Editing an antibody Fv against a TfoX N-terminal domain-containing protein

Target, a TfoX N-terminal domain-containing protein from Bacteroidota: MEMEEKLASIGKISTKRMFGGHGLFHDGKMFGMIDSKGQQYLKADDSLKAEFEAKGAEKHKRMPYYSIPAEVVDDLDELLSWAKSAINATK

Starting Fv, with heavy (HC) and light (LC) chains each numbered sequentially: VH: EVQLVQSGAEVKKPGSSVKVSCKASGGSFSELPLSWVRQAPGQGLEWMGGIFIILGAPNYAQKFQGRVTITADESTSTAYMELSSLRSEDTAVYYCARDTVDPESNWLASWGQGTLVTVSS VL: NFMLTQPHSVSESPGKTVTISCTRSSGSIGDYQVYWYQQRPGSAPTTVIYRRRNRPSGVPDRFSGSIDSSSNSASLTISGLKTEDEADYYCQSEDTENDTYVFGGGTKLTVL

Predicted starting complex, target first:
């Protein structure tokens, strides 16, 4: 999966195949997911919600996950920043 | 360590439905996939289906498509398997089972104690 | 879709070595992960091998897994057999095209 390669510099990043998609994990804790259509999501805490929504992220019906906007996926520095923030939300 | 506790044994008549519950504790309920596996008396293990709870869409073995419904309730950390149009050959022990926390492997690391469902006329 | 075929039963004496095969009906077994479960009577299964040859914590090193591409099979090998190893053993693999799990038919191991 390309997402695991994009995030590799964070360290301890892995993916797990799951029914209907993939989970994204850091150090054994899930911080994101990819559905069967390839839509990527990141976990959000309260501080991330406003930023995600301002950039067009849509809430997954199973809170607290938000879609990653295409402009973020395409900007590696911003993607890494969002992923690190989402990883902190698992703590 | 994840623990899975299932509902008790049931006796059902042919043509009815059964809904077996599986309550999870000791880990995040929504982050790990959960499977249902059955075992008829003297027979092997048969995977029925599973659910990645966050995605909300279960996946079923073709044999059970149309008769099985797998759902989950995040507020109670409980998964359910409902099997309809029961026949005598559906008599089996029904297990829920959960993948390990190891993200690089897909195996059924934790198993519930099993629920015997007996279908008799 | 594919099937995993195991012998119905195997037996061997304590202290000896037994091998239980698991043959994949289609697709190269080397392209897929294989898992092995032990089930003692009256109990839920437990994992003894994951990802072809790895042992979970607590599983003795006399349990080992292997792959044979020429026969398109996986094997569970148990050396130094003990009477406590008497159980049913199942292999399992993923059907990645259908996003499902497939179990082998199971093998009853008798230690006597």
């Amino acid at each position: 999966m390309e997402m695991e390669e994009k995030l590799a510099s964070i360290g301890k990043i892995s993916t797990k195949r799951m029914f209907g998609g993939h989970g994204l994990f850091h150090d054994g804790k899930m911080f994101g997911m990819i559905d069967s259509k390839g839509q990527q999501y990141l976990k959000a805490d309260d501080s991330l919600k406003a930023e995600f929504e301002a950039k067009g992220a849509e809430k997954h019906k199973r809170m607290p996950y938000y879609s990653i906007p295409a402009e973020v996926v395409d900007d590696l520095d911003e993607l890494l920043s969002w992923a690190k923030s989402a990883i902190n939300a698992t703590k | 360590e994840v623990q899975l506790v299932q509902s008790g044994a049931e006796v059902k008549k042919p043509g009815s439905s059964v809904k077996v519950s599986c309550k999870a504790s000791g880990g995040s309920f929504s982050e790990l996939p959960l499977s249902w596996v059955r075992q008829a008396p003297g027979q092997g293990l048969e995977w029925m289906g599973g659910i990645f709870i966050i995605l909300g869409a279960p996946n079923y073995a073709q044999k059970f498509q149309g008769r099985v419904t797998i759902t989950a309730d995040e507020s109670t950390s409980t998964a359910y398997m409902e099997l309809s149009s029961l026949r005598s050959e559906d008599t089996a022990v029904y297990y829920c089972a959960r993948d390990t926390v190891d993200p690089e492997s897909n195996w059924l690391a934790s198993w519930g104690q099993g629920t015997l469902v007996t279908v008799s006329s | 879709n594919f099937m995993l075929t195991q012998p119905h039963s195997v037996s061997e004496s304590p202290g000896k070595t037994v091998t239980i095969s698991c043959t994949r009906s289609s697709g190269s077994i080397g392209d897929y992960q294989v898992y092995w479960y032990q089930q003692r009577p009256g109990s839920a299964p437990t994992t003894v091998i994951y990802r072809r040859r790895n042992r979970p914590s607590g599983v003795p090193d006399r349990f080992s897994g292997s792959i044979d591409s020429s026969s398109n099979s996986a094997s569970l090998t148990i050396s130094g057999l003990k009477t406590e190893d008497e159980a049913d053993y199942y292999c399992q693999s993923e059907d990645t095209e259908n996003d499902t799990y497939v179990f082998g038919g199971g093998t009853k191991l008798t230690v006597l």

All structures and binding outcomes here were computed, and none was measured.

Trial 1 // HC F52W/D102E and LC T96D/D99E // probably a better binder than the start, by prediction. In CDR-H2, the larger W52 kept target M18 and M30 and reached G21, H22, G23 and M33. Glycines leave a strand's backbone exposed, which can suit a flat ring. HC E102 kept the backbone hydrogen bond to target K16, while the LC edits gave up a hydrogen bond and a salt bridge to target R17. No edit was isolated, and all four were carried forward as the current lead.

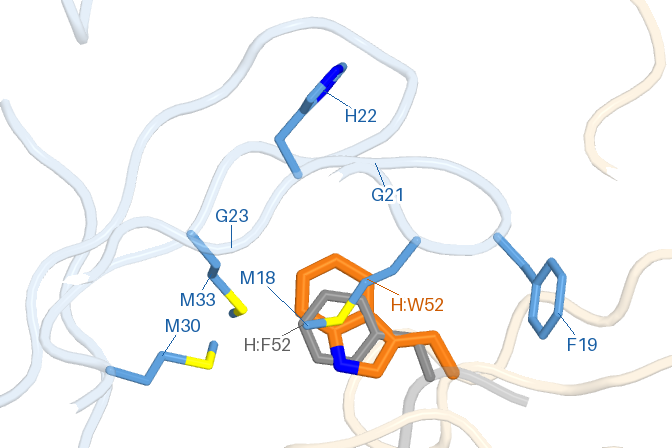
HC F52W, old side chain gray and new orange, with target M18, F19, G21, H22, G23, M30 and M33 in blue. In every panel, a dashed line is a polar contact in that particular model; the text follows the consensus of the predictions, so the two can differ.

Trial 2 looked at HC E31D/D99I. Predicted call: greatly reduced binding, so the current lead stood. HC E31 had formed a salt bridge with target K43 and a hydrogen bond with Y65, and HC D99 had paired with target K16. The variant could not be placed reliably. Shortening one acid and removing the other may have left both lysines poorly matched.

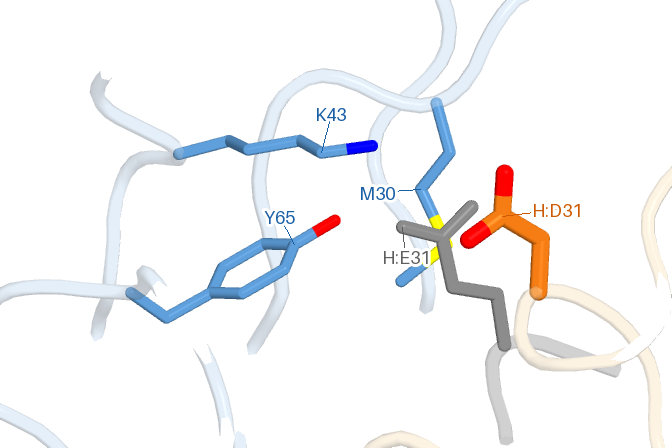
HC E31D with target M30, K43 and Y65.

In trial 3, the predicted outcome for HC G50Y/W52Y/S105Y and LC D96Q, against the current lead, was a large loss. The edits were dropped, and no dependable structure showed their contacts. HC G50 had sat beside target F19, and the HC S105 backbone had bonded to target K16, so tyrosines may have been too bulky at such close quarters.

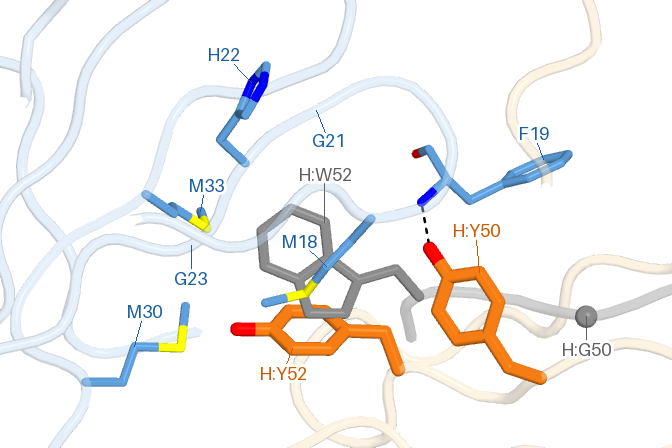
HC W52Y/G50Y with target M18, F19, H22, M30 and M33.

Trial 4 // HC I54S/N59M/E102Q/E104H // probably a much worse binder, as modelled. HC I54 had rested against target M33, M63 and Y65, a hydrophobic patch that serine would cover poorly. Removing the HC E104 charge near target E4 did not rescue the set. The binding mode was too uncertain to assign a cause, and the current lead stayed.

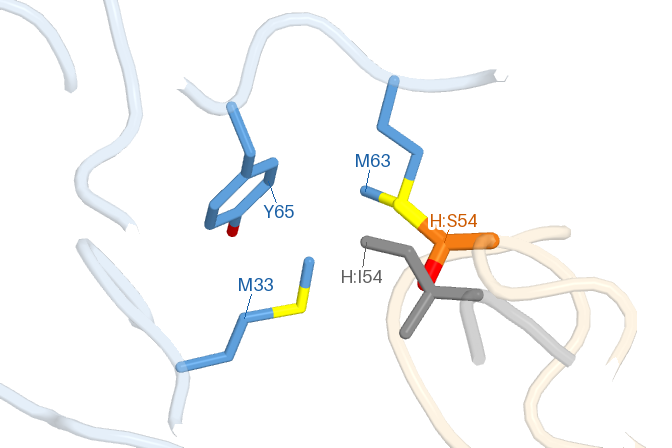
HC I54S with target M33, M63 and Y65.

Trial 5 looked at HC E31Y/P33I/W52T/N106Y. Predicted call: binding about unchanged, so nothing was kept. HC Y31 lost the salt bridge to target K43 but lay against M63 and Y65. HC T52 covered far less surface than tryptophan, yet bonded to the target F19 backbone. HC Y106 leaned on target K16 and R17, and HC L55 picked up target M18, G20 and G21. Gains and losses may have cancelled.

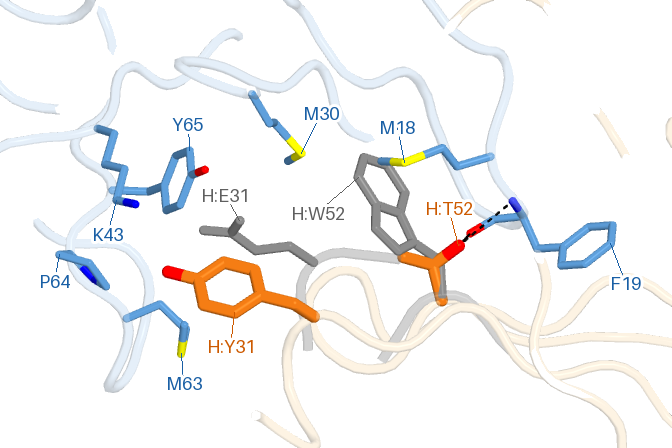
HC W52T/E31Y with target M18, F19, K43, M63 and Y65.

In trial 6, the computed outcome for HC W52N/V101H was a wash against the current lead, which stayed. HC N52 exchanged the broad ring contact for a hydrogen bond to the target F19 backbone, and HC H101 found no stable partner. As with threonine, a small polar residue seemed able to stand in for tryptophan, perhaps helped here by HC I54 gaining target M30 and H60.

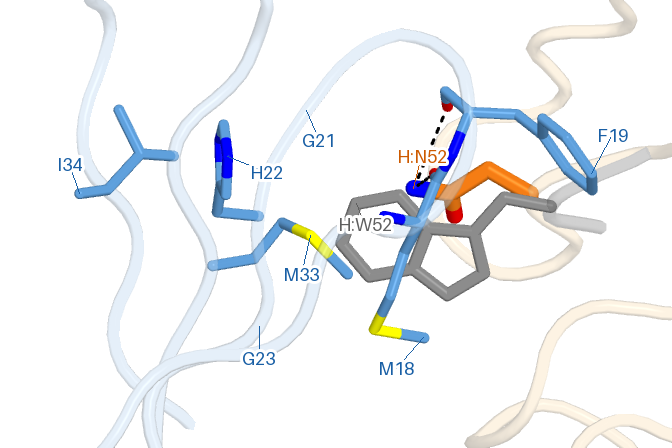
HC W52N with target M18, F19, G21, H22, G23 and M33.

Trial 7 // HC L55V and LC E94Y // probably a better binder, by prediction. HC L55 had contacted target M33 and D35. The shorter valine met G21 and made backbone hydrogen bonds with target S36, suggesting a closer approach of CDR-H2. In CDR-L3, an unengaged glutamate became a tyrosine against target M18, a favorable pairing of ring and methionine, and LC E99 and Y101 joined it there. Either edit could have been responsible, and both entered the current lead.

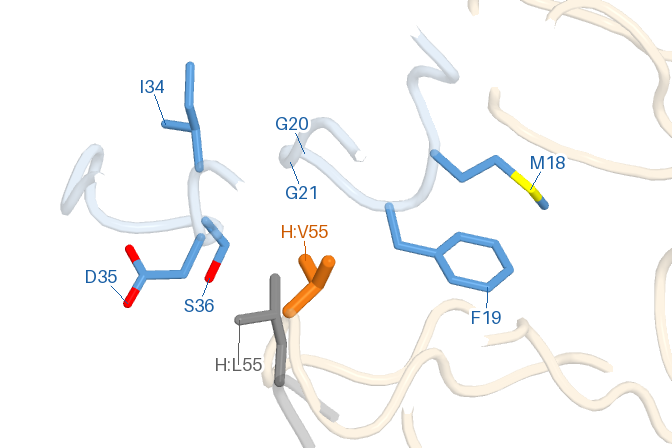
HC L55V with target G21, D35 and S36.

Trial 8 looked at HC S28I/S30L/A57G/P58I. Predicted call: enhanced binding, making this the current lead. The edited residues explained little: HC L30 met target M63 as serine had, and the others made marginal contact or none. The HC G56 backbone did gain a hydrogen bond to target S36, possibly because adding glycine and removing proline let CDR-H2 adjust.

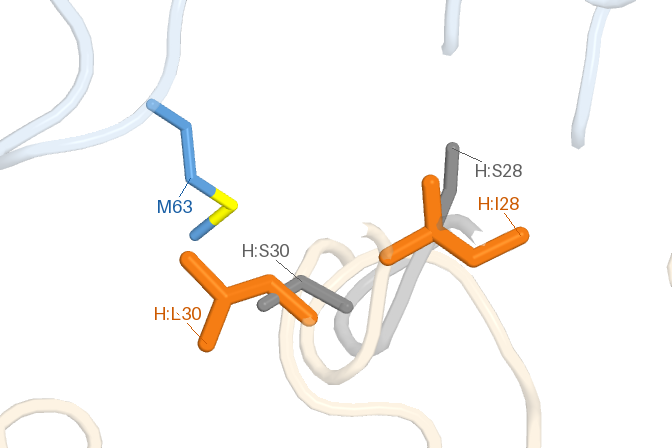
HC S30L/S28I with target M63.

In trial 9, the predicted outcome for HC P33H/G57S/P103Q/N106Y, relative to the current lead, was a large loss. HC S57, Q103 and Y106 each added a hydrogen bond, but Q103 gave up proline's contact with target F25, and HC V55 lost target G21 and its backbone pairing with S36. Replacing two prolines may have loosened the loops. The set was discarded.

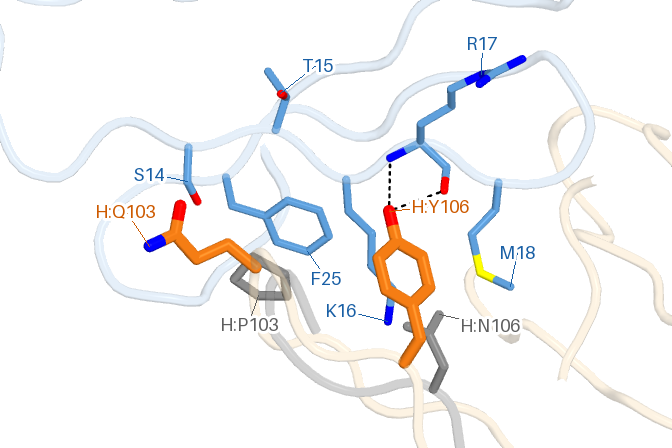
HC P103Q/N106Y with target S14, K16, R17, M18 and F25.

Trial 10 // HC G56D/I58D // probably a better binder, as computed. HC D56 kept the backbone hydrogen bond to target S36, and HC D58 only grazed target F19, as isoleucine had. The contacts did not explain the gain. Both aspartates joined the current lead.

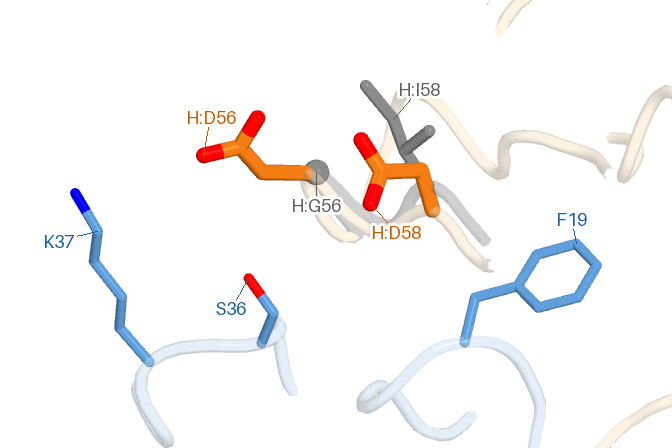
HC G56D/I58D with target F19, S36 and K37.

Trial 11 looked at HC D58T and LC Q33N. Predicted call: no real effect on binding, and neither edit was kept. HC position 58 remained at the fringe of target F19, and LC position 33 had no lasting contact in either form. HC V55 slipped off target M33 without evident cost.

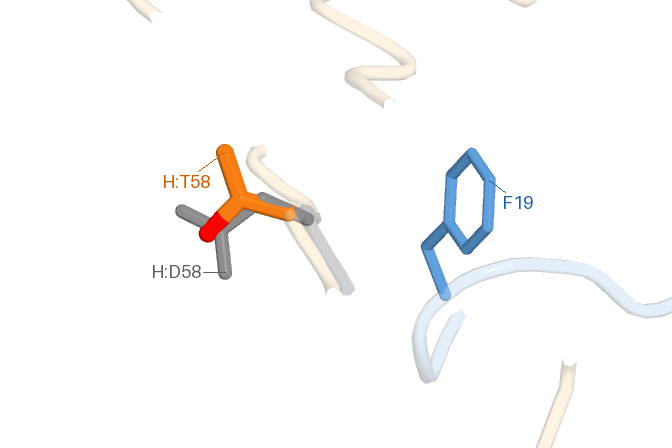
HC D58T with target F19.

In trial 12, the modelled outcome for HC L30D, compared with the current lead, was a gain. This CDR-H1 aspartate retained leucine's contact with target M63 and added a salt bridge to the neighboring R62. The edit came alone, so it earned the credit, and charge pairing with this basic target loop was the likely reason. It was carried forward.

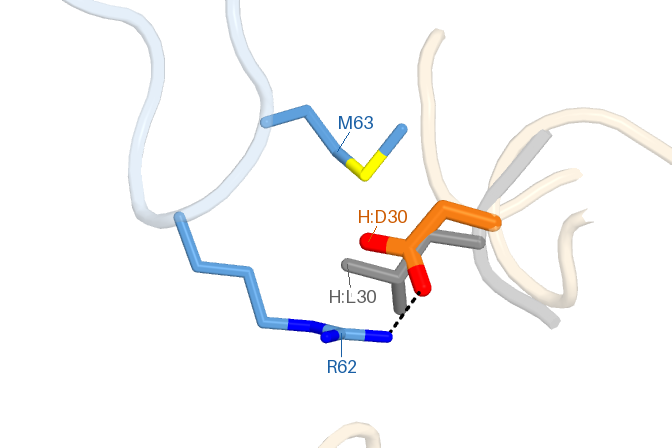
HC L30D with target R62 and M63.

Trial 13 // HC D30W/I51L/V55L and LC D96A // probably a worse binder, by prediction. HC W30 covered target M63 and P64 but forfeited the R62 salt bridge, and LC A96 lost the backbone hydrogen bond to target R17. HC L55 preserved valine's contacts and added target H22. The extra nonpolar contact apparently did not repay the polar losses, and the current lead stood.

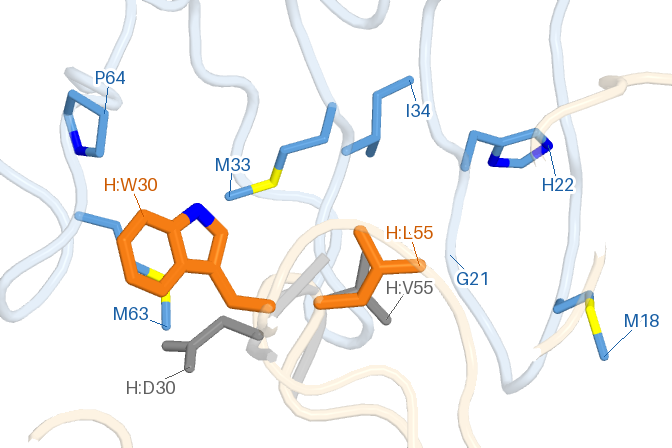
HC V55L/D30W with target G21, H22, M33, M63 and P64.

Trial 14 looked at HC I54H. Predicted call: sharply reduced binding, so isoleucine stayed. Histidine had the same target partners, M33, M63, Y65 and H60. The losses appeared in CDR-H1, where HC D30 no longer paired with target R62 and HC E31 lost packing against target M63 and Y65. A polar ring probably fitted this hydrophobic patch badly and disturbed the adjacent loop.

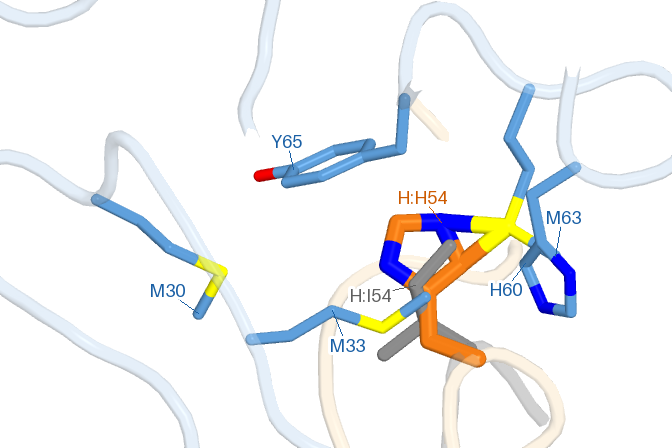
HC I54H with target M33, H60, M63 and Y65.

In trial 15, the computed outcome for HC V55L/T100Y/E102Y and LC Y101I was a large loss against the current lead, which was retained. HC L55 lacked valine's hydrogen bonds to target S36, HC Y102 lost the backbone bond to target K16, and LC I101 no longer reached target M18. HC E31 also parted from target K43. The damage was too widespread to pin on one edit.

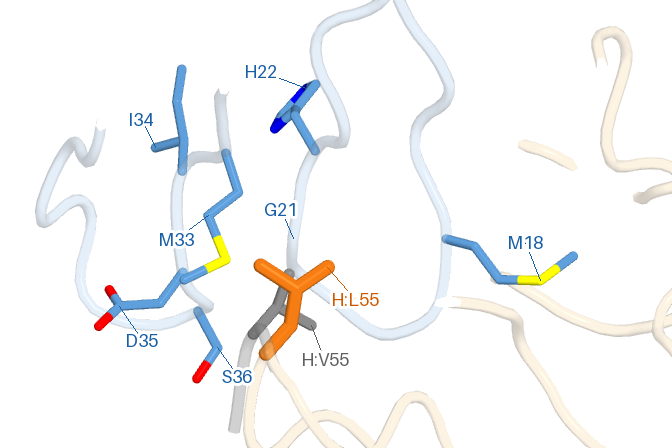
HC V55L with target G21, M33, D35 and S36.

Trial 16 // HC D30L/P33A/V55L and LC Y101F // probably a much worse binder, as modelled. HC L30 undid the salt bridge to target R62, HC A33 and LC F101 drew back from target M18, and HC L55 again lacked the bonds to target S36. HC E31 lost its polar links to target K43 and Y65. These losses probably compounded, and the edits were dropped.

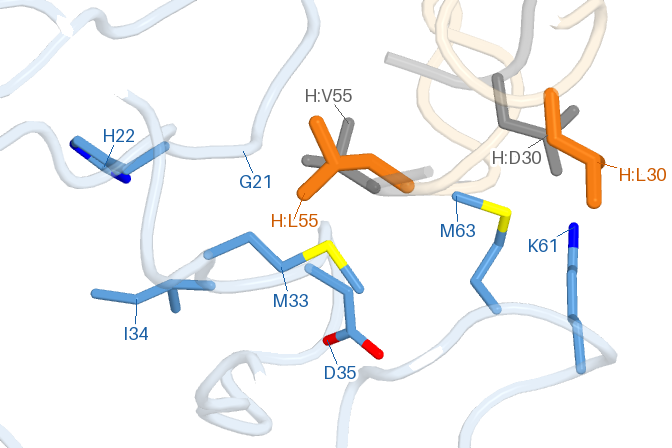
HC V55L/D30L with target G21, M33, D35, K61 and M63.

The best design overall came from trial 12. It had a confidently modelled interface and was predicted to bind far better than the start. It carried HC S28I/S30D/F52W/L55V/G56D/A57G/P58D/D102E and LC E94Y/T96D/D99E.

Final sequence: VH: EVQLVQSGAEVKKPGSSVKVSCKASGGIFDELPLSWVRQAPGQGLEWMGGIWIIVDGDNYAQKFQGRVTITADESTSTAYMELSSLRSEDTAVYYCARDTVEPESNWLASWGQGTLVTVSS VL: NFMLTQPHSVSESPGKTVTISCTRSSGSIGDYQVYWYQQRPGSAPTTVIYRRRNRPSGVPDRFSGSIDSSSNSASLTISGLKTEDEADYYCQSYDDENETYVFGGGTKLTVL

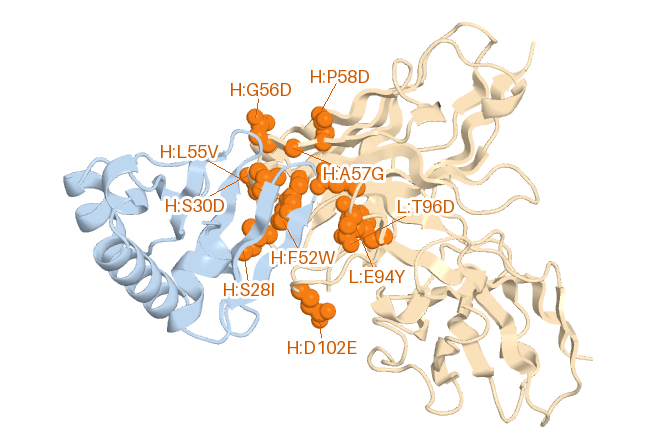
The final complex, with the target pale blue, the binder pale orange and side chains that differ from the start as orange spheres.

The predictions favored a binder that covered the target's exposed nonpolar residues and met its basic ones with acids. HC D30 paired with target R62, HC E31 with target K43, and HC D99 with target K16. Only D30 was tested alone, and a neutral set did without E31. The target patch of M33, M63 and Y65 preferred isoleucine to histidine at HC 54. Target M18 was surrounded by HC P33 and W52 and LC Y94 and Y101, although small polar residues at HC 52 were tolerated in sets where they bonded to the target F19 backbone.

The favored designs also held backbone hydrogen bonds from HC V55 and D56 to target S36, and from CDR-H3 to target K16. Every set that restored leucine at HC 55 fared worse in prediction, though that edit was never isolated. The predictions argued against a polar residue at HC 54 and against removing the acid at HC 30. Less directly, they argued against removing the acid at HC 99, placing tyrosine at HC 50, 102 or 105, and replacing HC P103 or LC Y101.